# Tuning an antibody Fv against an Acidimicrobiia CoA-binding protein

The target is a CoA-binding protein from an Acidimicrobiia bacterium.

Target sequence: MRDLLKDKQTSVAVVGATDSPGKYGGIIYRFLKKKGYVVWAVNPNTETVDGDPAQPHLEDLPSQPDIIDFVVPADVGKVVAEEVIELGWDNVWLQPGAESPDLIDVLRETGISTIHDDCIMVQVNQIPG

Starting Fv, numbered sequentially along each chain: VH: EVQLVESGGGLVQPGGSLRLSCAASGFTFSNYAMHWVRQAPGKGLEWVGLIIVKKGITIYDPKFQDRATISADNSKNTAYLQMNSLRAEDTAVYYCARSRRRALAYWGQGTLVTVSS VL: DIQMTQSPSSLSASVGDRVTITCRASRDIYNLLNWYQQKPGKAPKVLIYYADSLEEGVPSRFSGSGSGTDYTLTISSLQPEDFATYYCLQLGGYPLTFGQGTKVEIK

Computed backbone of the complex, before any changes:
């Protein structure tokens, strides 16, 4: 999953993206967009993020994202993880504060590649260029 | 058009086994979860379980887990429900369904399983 | 398991009546609730998804509302074709669980 970040055509769905000040969902969304990735906002509570359309659910996205970045509390993340399971999608990245032992277990038991205890922005900043 | 057709129902003795099939068409079969739902005569709907076709991962209602096996054959666009150790209370119409927008939006016509001596 | 309590179990109504059916979940299901209609000898048909979103082709007299643990299906003006059994389904956690059903009969 981390190697996908070396390709700027990689698509990242940011679950919990928002324009609300000080929220990591907005910080990560704008960071990845500025770095040149294909970024999609997923949030049922907003229509736009950084001037781009936001979709309420993963299934509303144009296609399967390469990475699904969870920037929501773990209890909300469990509900979104059920959608990932139903779609048969893969590659979930749990930001710090989005993980719990049972969410990690559910994702891994259903065969979903999962990263946790790691910030996607830190990993992108370690890529030359 | 999405189409689901169940088959393999019929009369089975108590303690017997049966394999139900769900033939799918009109969509890319490996991209979806396939669900099994049953309904005893005159009774409500009961979720049995699902398979995530791409990965072969199954999730069951615990009351069926010891004696039900859900599987899929992507080359035939077909999901299966194997039921073992059948009892009279397993008499039901068995449906397969595929989700859309977190709803069971596409259903087959159902296949009747009767467990009787 | 998330238990769904659906009420009433049956009701009698006349054409033109407003009908209300409720489902209560044993814990928060985050609006992951469907409503289904089933006629005798037929497979269920989804009416409402995400608690309040109307499925394509379903008449606008059907509506869903609620949040958290309490959800409602409303038929604003009952029609002859609406005499059926209605079920809720929660998708907020595995295993998925249906309400017991509500049979709507002609008075």
């Amino acid at each position: 999953m981390r190697d996908l970040l070396k390709d700027k055509q990689t698509s990242v769905a940011v679950v919990g993206a928002t324009d609300s000040p000080g929220k990591y969902g907005g910080i990560i969304y704008r960071f990845l967009k500025k770095k040149g990735y294909v970024v999609w906002a997923v949030n049922p509570n907003t229509e736009t993020v950084d001037g781009d359309p936001a979709q309420p659910h993963l299934e509303d996205l144009p296609s399967q994202p390469d990475i699904i970045d969870f920037v929501v509390p773990a209890d909300v993340g469990k509900v979104v993880a059920e959608e990932v399971i139903e779609l048969g999608w893969d590659n979930v990245w749990l930001q710090p504060g989005a993980e719990s032992p049972d969410l990690i277990d559910v994702l891994r038991e259903t065969g979903i590649s999962t990263i946790h205890d790691d910030c996607i922005m830190v990993q992108v900043n370690q890529i030359p260029g | 058009e999405v189409q689901l057709v169940e088959s393999g129902g019929g009369l089975v003795q108590p303690g017997g086994s049966l394999r139900l099939s769900c033939a799918a068409s009109g969509f890319t079969f490996s991209n979806y979860a396939m669900h099994w739902v049953r309904q005893a005569p005159g009774k409500g709907l009961e979720w049995v379980g699902l398979i995530i076709v791409k990965k072969g991962i199954t999730i069951y209602d615990p009351k069926f887990q010891d004696r039900a096996t859900i599987s899929a054959d992507n080359s035939k666009n077909t999901a299966y429900l194997q039921m073992n150790s059948l009892r009279a209370e397993d008499t039901a119409v068995y449906y397969c369904a595929r989700s859309r927008r977190r709803a069971l939006a596409y259903w087959g016509q159902g296949t009747l399983v009767t467990v009787s001596s | 398991d998330i238990q769904m309590t659906q009420s009433p179990s049956s009701l009698s109504a006349s054409v033109g009546d407003r009908v209300t059916i409720t489902c209560r979940a044993s814990r928060d299901i985050y609006n992951l609730l469907n409503w289904y209609q089933q006629k005798p000898g037929k497979a269920p048909k989804v009416l409402i998804y995400y608690a309040d979103s109307l499925e394509e082709g379903v008449p606008s007299r059907f509506s869903g509302s609620g949040s958290g643990t309490d959800y409602t299906l409303t038929i604003s003006s009952l029609q002859p074709e609406d005499f059926a059994t209605y079920y809720c389904l929660q998708l907020g956690g595995y295993p998925l669980t249906f309400g017991q059903g509500t049979k709507v009969e002609i008075k």

Every structure and outcome here is a computed prediction, with no lab measurement behind it.

## Step 1: Heavy Y32K and light Y94F

With heavy Y32K and light Y94F on the binder, predicted binding is far down from the starting design. Heavy Tyr32 in CDR-H1 only grazes target Glu86, while light Tyr94 in CDR-L3 rests against target Glu82. The variant has no reliable pose, so there are no new contacts to inspect. One replacement trades a ring for a flexible cation and the other removes a hydroxyl, and either or both could be responsible. The starting design remains the current lead.

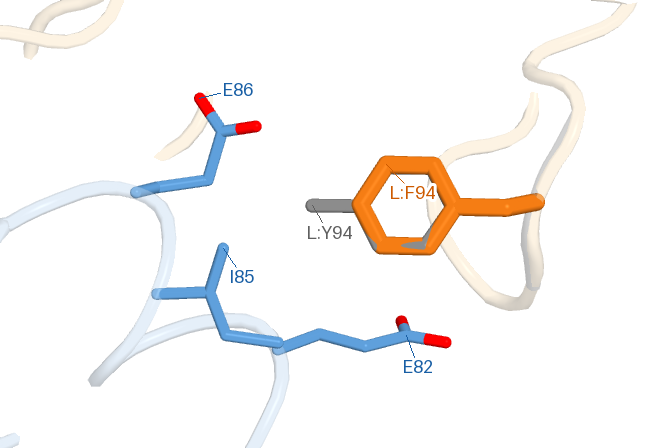
Light Y94F laid onto the starting pose near target Glu82, Ile85 and Glu86, with the old side chain gray, the new one orange and target residues blue. Dashes in these pictures mark polar contacts in a single prediction; the text goes by what most predictions agree on, which may be fewer bonds.

## Step 2: Heavy Y32H and heavy I57L

Heavy Y32H with heavy I57L likely favors complex formation. His32 has no consistent contact with the target, and Leu57 in CDR-H2 lies against target Thr110, as isoleucine did.

The neighbors shift more. Heavy Ile52 picks up target Glu86 while heavy Ala33 loses it. Heavy Lys55 settles against target Gly88 and moves its hydrogen bond from the backbone of Gly111 to that of Trp89. CDR-H2 may be seated better, though neither replacement can take the credit alone. Both carry forward in the current lead.

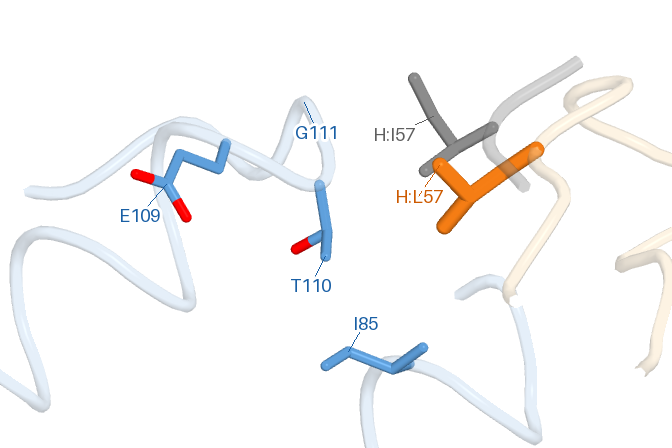
Heavy I57L beside target Ile85, Glu109, Thr110 and Gly111.

## Step 3: Heavy S99A

Following heavy S99A, predicted binding is sharply reduced. Ser99 in CDR-H3 hydrogen-bonds to target Glu86, a helix residue. Alanine lacks the hydroxyl for that bond, and the variant cannot be placed with confidence. A partly enclosed carboxylate generally needs donors to make up for lost water, which may be why the serine matters in this background. It stays.

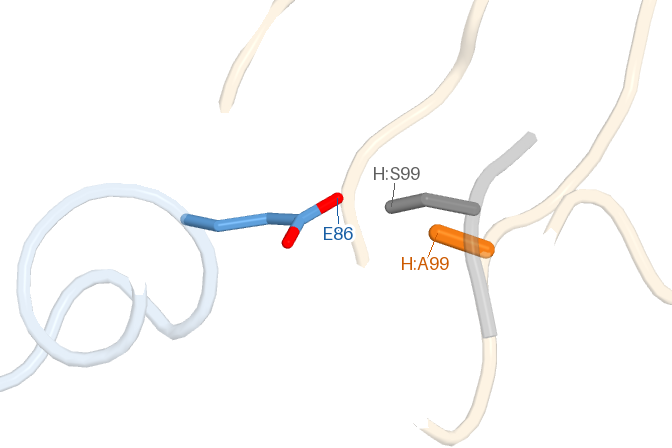
Heavy S99A next to target Glu86.

## Step 4: Heavy I52V

Heavy I52V puts predicted binding above that of the current lead. Ile52 in CDR-H2 touches target Ile85 and Glu86. Valine, one carbon shorter, keeps the hydrophobic contact with Ile85 and lets go of Glu86, which heavy Ala33 touches again. My reading is that a smaller branched side chain serves Ile85 without crowding the glutamate. Val52 joins the current lead.

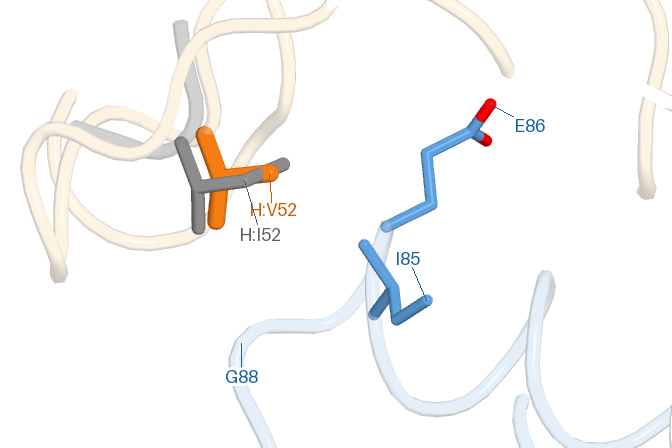
Heavy I52V with target Ile85, Glu86 and Gly88.

## Step 5: Heavy N31V

Heavy N31V likely leaves complex formation about where it was. Asn31 in CDR-H1 only skims target Leu87, and so does valine. A hydrophobic side chain could suit a leucine, but this one seems too far out to benefit. The current lead keeps Asn31.

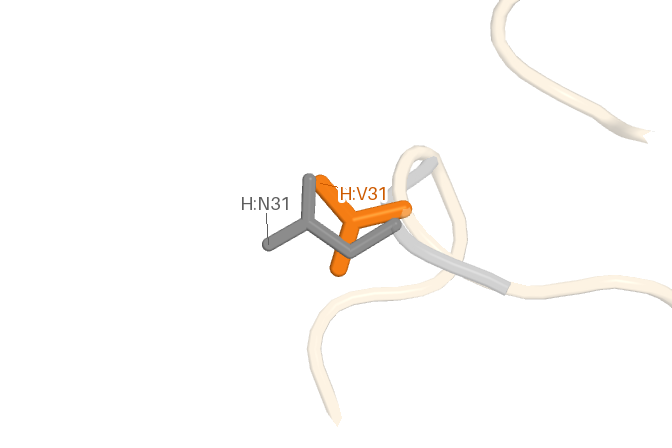
Heavy N31V, with no target residue close enough to draw.

## Step 6: Heavy K55R

After heavy K55R, binding is predicted to weaken. Lys55 in CDR-H2 lies along target Gly88 and hydrogen-bonds to the backbone of Trp89. Arginine still touches Gly88 but bonds to the backbone of Gly111 instead. The charge is the same, so shape is the likelier issue: a compact amine may fit among these loop carbonyls better than a broad guanidinium group. Lys55 is retained.

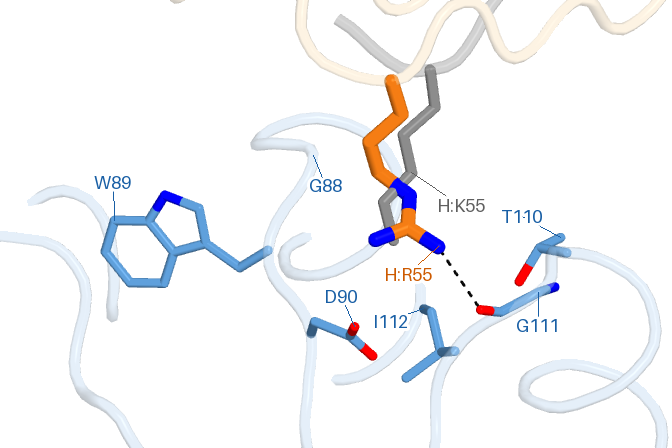
Heavy K55R among target Gly88, Trp89, Asp90, Thr110, Gly111 and Ile112.

## Step 7: Light L91A

With light L91A, predicted binding is essentially flat against the current lead. Both leucine and alanine at this CDR-L3 position make only marginal contact with target Glu82, so the leucine's bulk appears to add little. Heavy Arg101 gains a salt bridge to target Asp60, with no clear net benefit. The replacement is not kept.

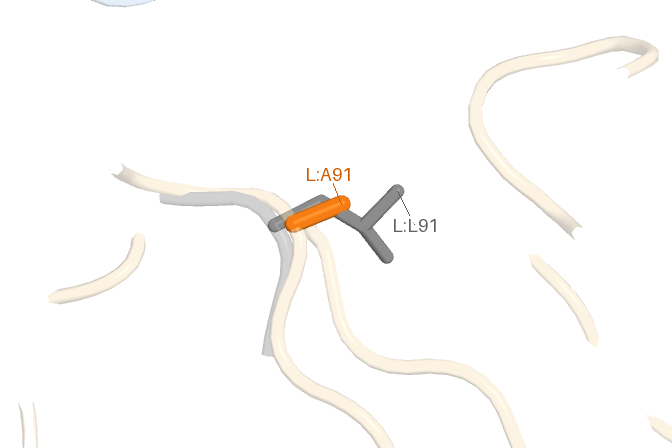
Light L91A, with no target residue within drawing range.

## Step 8: Light Y94L

Light Y94L likely disfavors complex formation. Tyr94 sits against target Glu82, whereas leucine hardly reaches it. A flat ring with a polar tip can plausibly cover a glutamate side chain better than a shorter, branched hydrocarbon can. The current lead keeps its tyrosine.

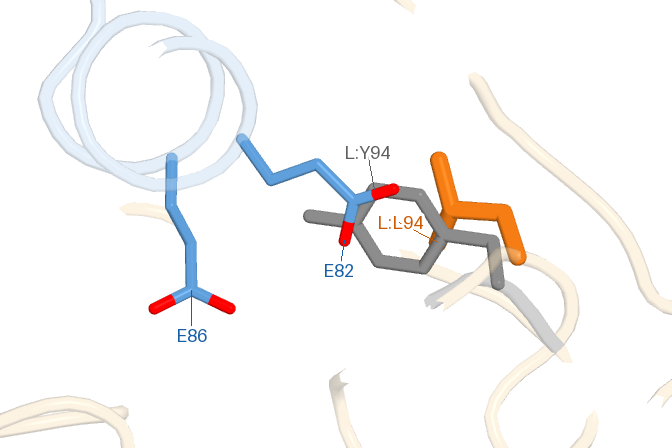
Light Y94L near target Glu82 and Glu86.

## Step 9: Heavy K54R

Following heavy K54R, predicted binding is largely unaltered. Lys54 in CDR-H2 brushes target Gln64, Leu87, Gly88 and Trp89, while arginine forms a hydrogen bond to Gln64. If that bond is exposed, it may be worth little more than the bonds to water it displaces. Lys54 stays in place.

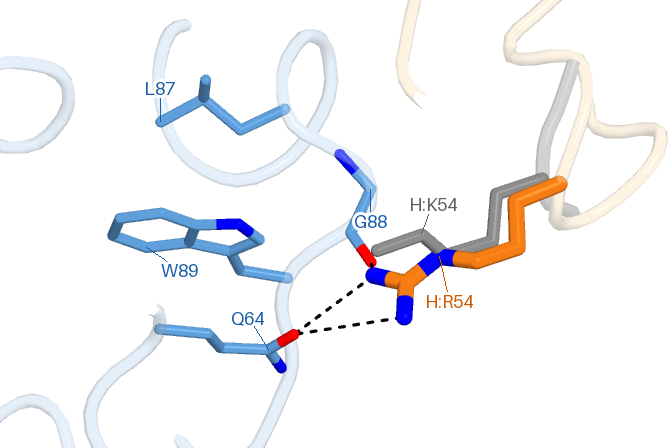
Heavy K54R with target Gln64, Leu87, Gly88 and Trp89.

## Step 10: Light G93L

Light G93L takes predicted binding below that of the current lead. Gly93 in CDR-L3 has only a faint contact with target Glu82, and leucine does no more, so the contacts do not explain the drop. The loop may need glycine's backbone freedom or small size. Gly93 is kept.

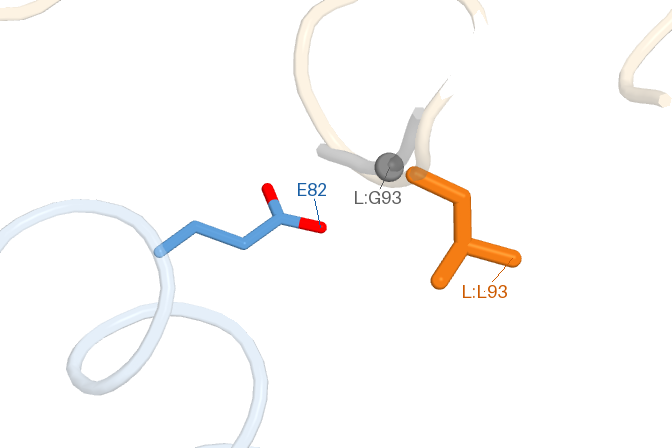
Light G93L beside target Glu82.

## Step 11: Light Y50K

Light Y50K is expected to work against complex formation. Tyr50 in CDR-L2 leans on target His57, but lysine only glances off His57 and Pro44. Elsewhere, heavy Arg101 gains contact with His57 and a salt bridge to target Asp60, and light Tyr30 hydrogen-bonds to target Lys78. Heavy Val52, however, loses target Ile85.

The new polar contacts apparently do not make up for the lost packing, even with an extra positive charge facing an acidic target. Tyr50 remains.

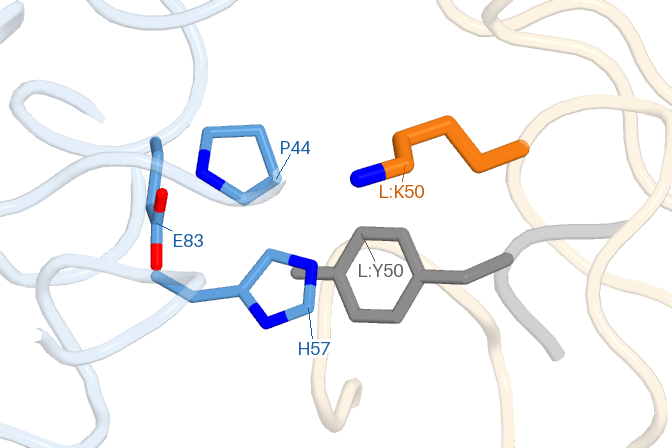
Light Y50K near target Pro44, His57 and Glu83.

## Step 12: Heavy L57K and heavy S99A

After heavy L57K and heavy S99A together, predicted binding is about unchanged. Lys57 keeps the contact with target Thr110 and extends to Gly111. Ala99 touches target Glu86 without the serine's hydrogen bond, while heavy Ala33 gains a backbone-to-backbone hydrogen bond with that residue. Heavy Lys55 leaves target Gly88 and Trp89 for a salt bridge with Asp90 and contact with Gly111, and heavy Val52 loses target Ile85.

S99A alone was very costly in step 3, so this rearrangement may compensate for the missing hydroxyl. The background now also includes Val52, so the difference cannot be assigned to Lys57 alone. Neither replacement carries forward.

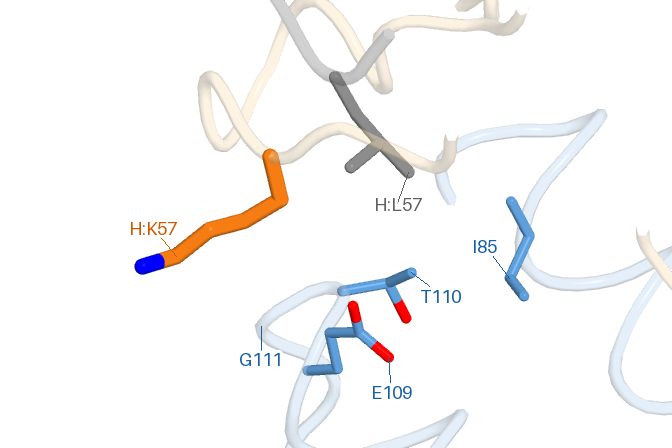
Heavy L57K beside target Ile85, Glu109, Thr110 and Gly111.

## Step 13: Light L32V

With light L32V, predicted binding is far up on the current lead. Leu32 in CDR-L1 presses on target Val79, and the shorter valine only just reaches it. Light Tyr30 gains contact with target Val76, while heavy Arg102 loses its salt bridge to target Glu82.

Less bulk here may let CDR-L1 settle onto the helix, with Tyr30 covering more of its hydrophobic face, although the contacts only partly explain so large a gain. Val32 enters the current lead.

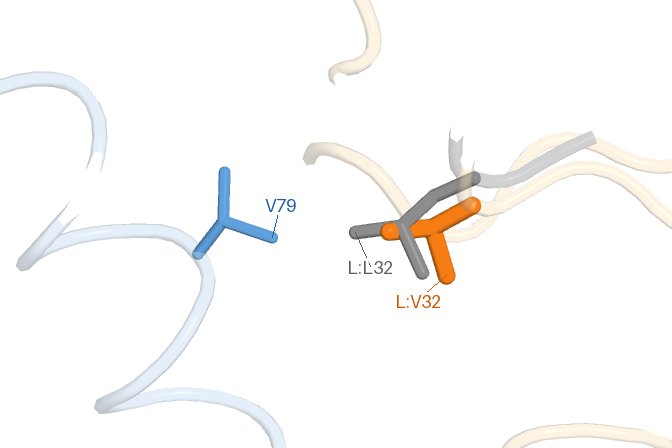
Light L32V next to target Val79.

## Step 14: Heavy V52F

Heavy V52F likely disfavors complex formation strongly. Val52 fits against target Ile85, but with phenylalanine no dependable pose emerges. Since valine also outperformed isoleucine, the simplest inference is that the space is too tight for a large ring. Val52 stays.

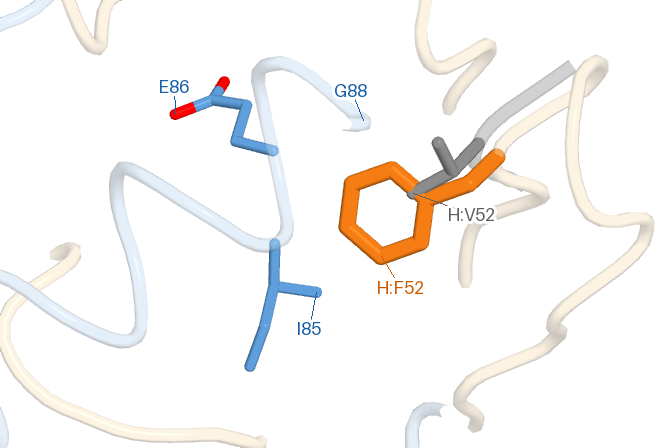
Heavy V52F with target Ile85, Glu86 and Gly88.

## The best design and what the target wants

The best design comes from step 13 and carries heavy Y32H, I52V and I57L plus light L32V. Its modelled interface is confident, and its predicted binding is far better than at the start.

Final Fv: VH: EVQLVESGGGLVQPGGSLRLSCAASGFTFSNHAMHWVRQAPGKGLEWVGLIVVKKGLTIYDPKFQDRATISADNSKNTAYLQMNSLRAEDTAVYYCARSRRRALAYWGQGTLVTVSS VL: DIQMTQSPSSLSASVGDRVTITCRASRDIYNVLNWYQQKPGKAPKVLIYYADSLEEGVPSRFSGSGSGTDYTLTISSLQPEDFATYYCLQLGGYPLTFGQGTKVEIK

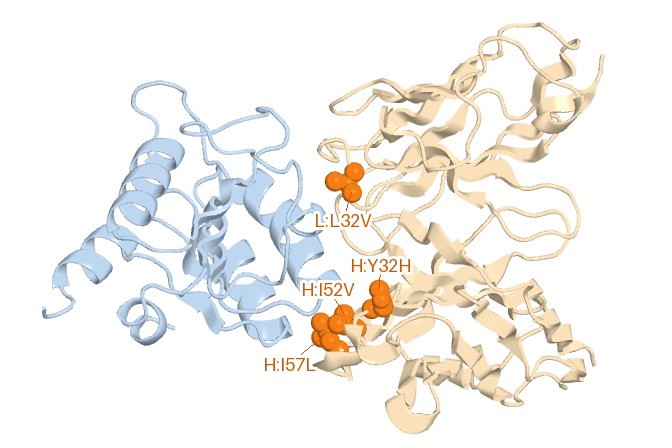
The whole final complex, with the target pale blue, the binder pale orange and side chains that differ from the start as orange spheres.

The predictions favor hydrogen-bond donors and positive charge around the target's acidic helix. Target Glu86 takes hydrogen bonds from heavy His35 and Ser99 and a salt bridge from heavy Arg102, which also lies against Glu82 and Glu83. Glu82 is further held by the light Tyr94 ring and the light Gly93 backbone, and target Glu59 by the heavy Arg101 backbone. Of these binder residues, only Ser99, Tyr94 and Gly93 were varied, and each is best kept.

For packing, the predictions favor small branched side chains: heavy Val52 at target Ile85 and light Val32 near target Val79. Tyrosines cover the broader surfaces, with light Tyr30 on target Asp75, Val76 and Val79, and light Tyr50 on His57. Heavy Leu57 meets target Thr110, and lysine is preferred over arginine at heavy 55, facing the loop at target Gly88 and Trp89.

They argue against bulk at heavy 52 and light 93, and against trading the rings at light 50 and 94 for lysine and leucine, respectively. The replacements tried at heavy 31, heavy 54 and light 91 make little predicted difference, and an added salt bridge or hydrogen bond is not by itself a sign of a better design.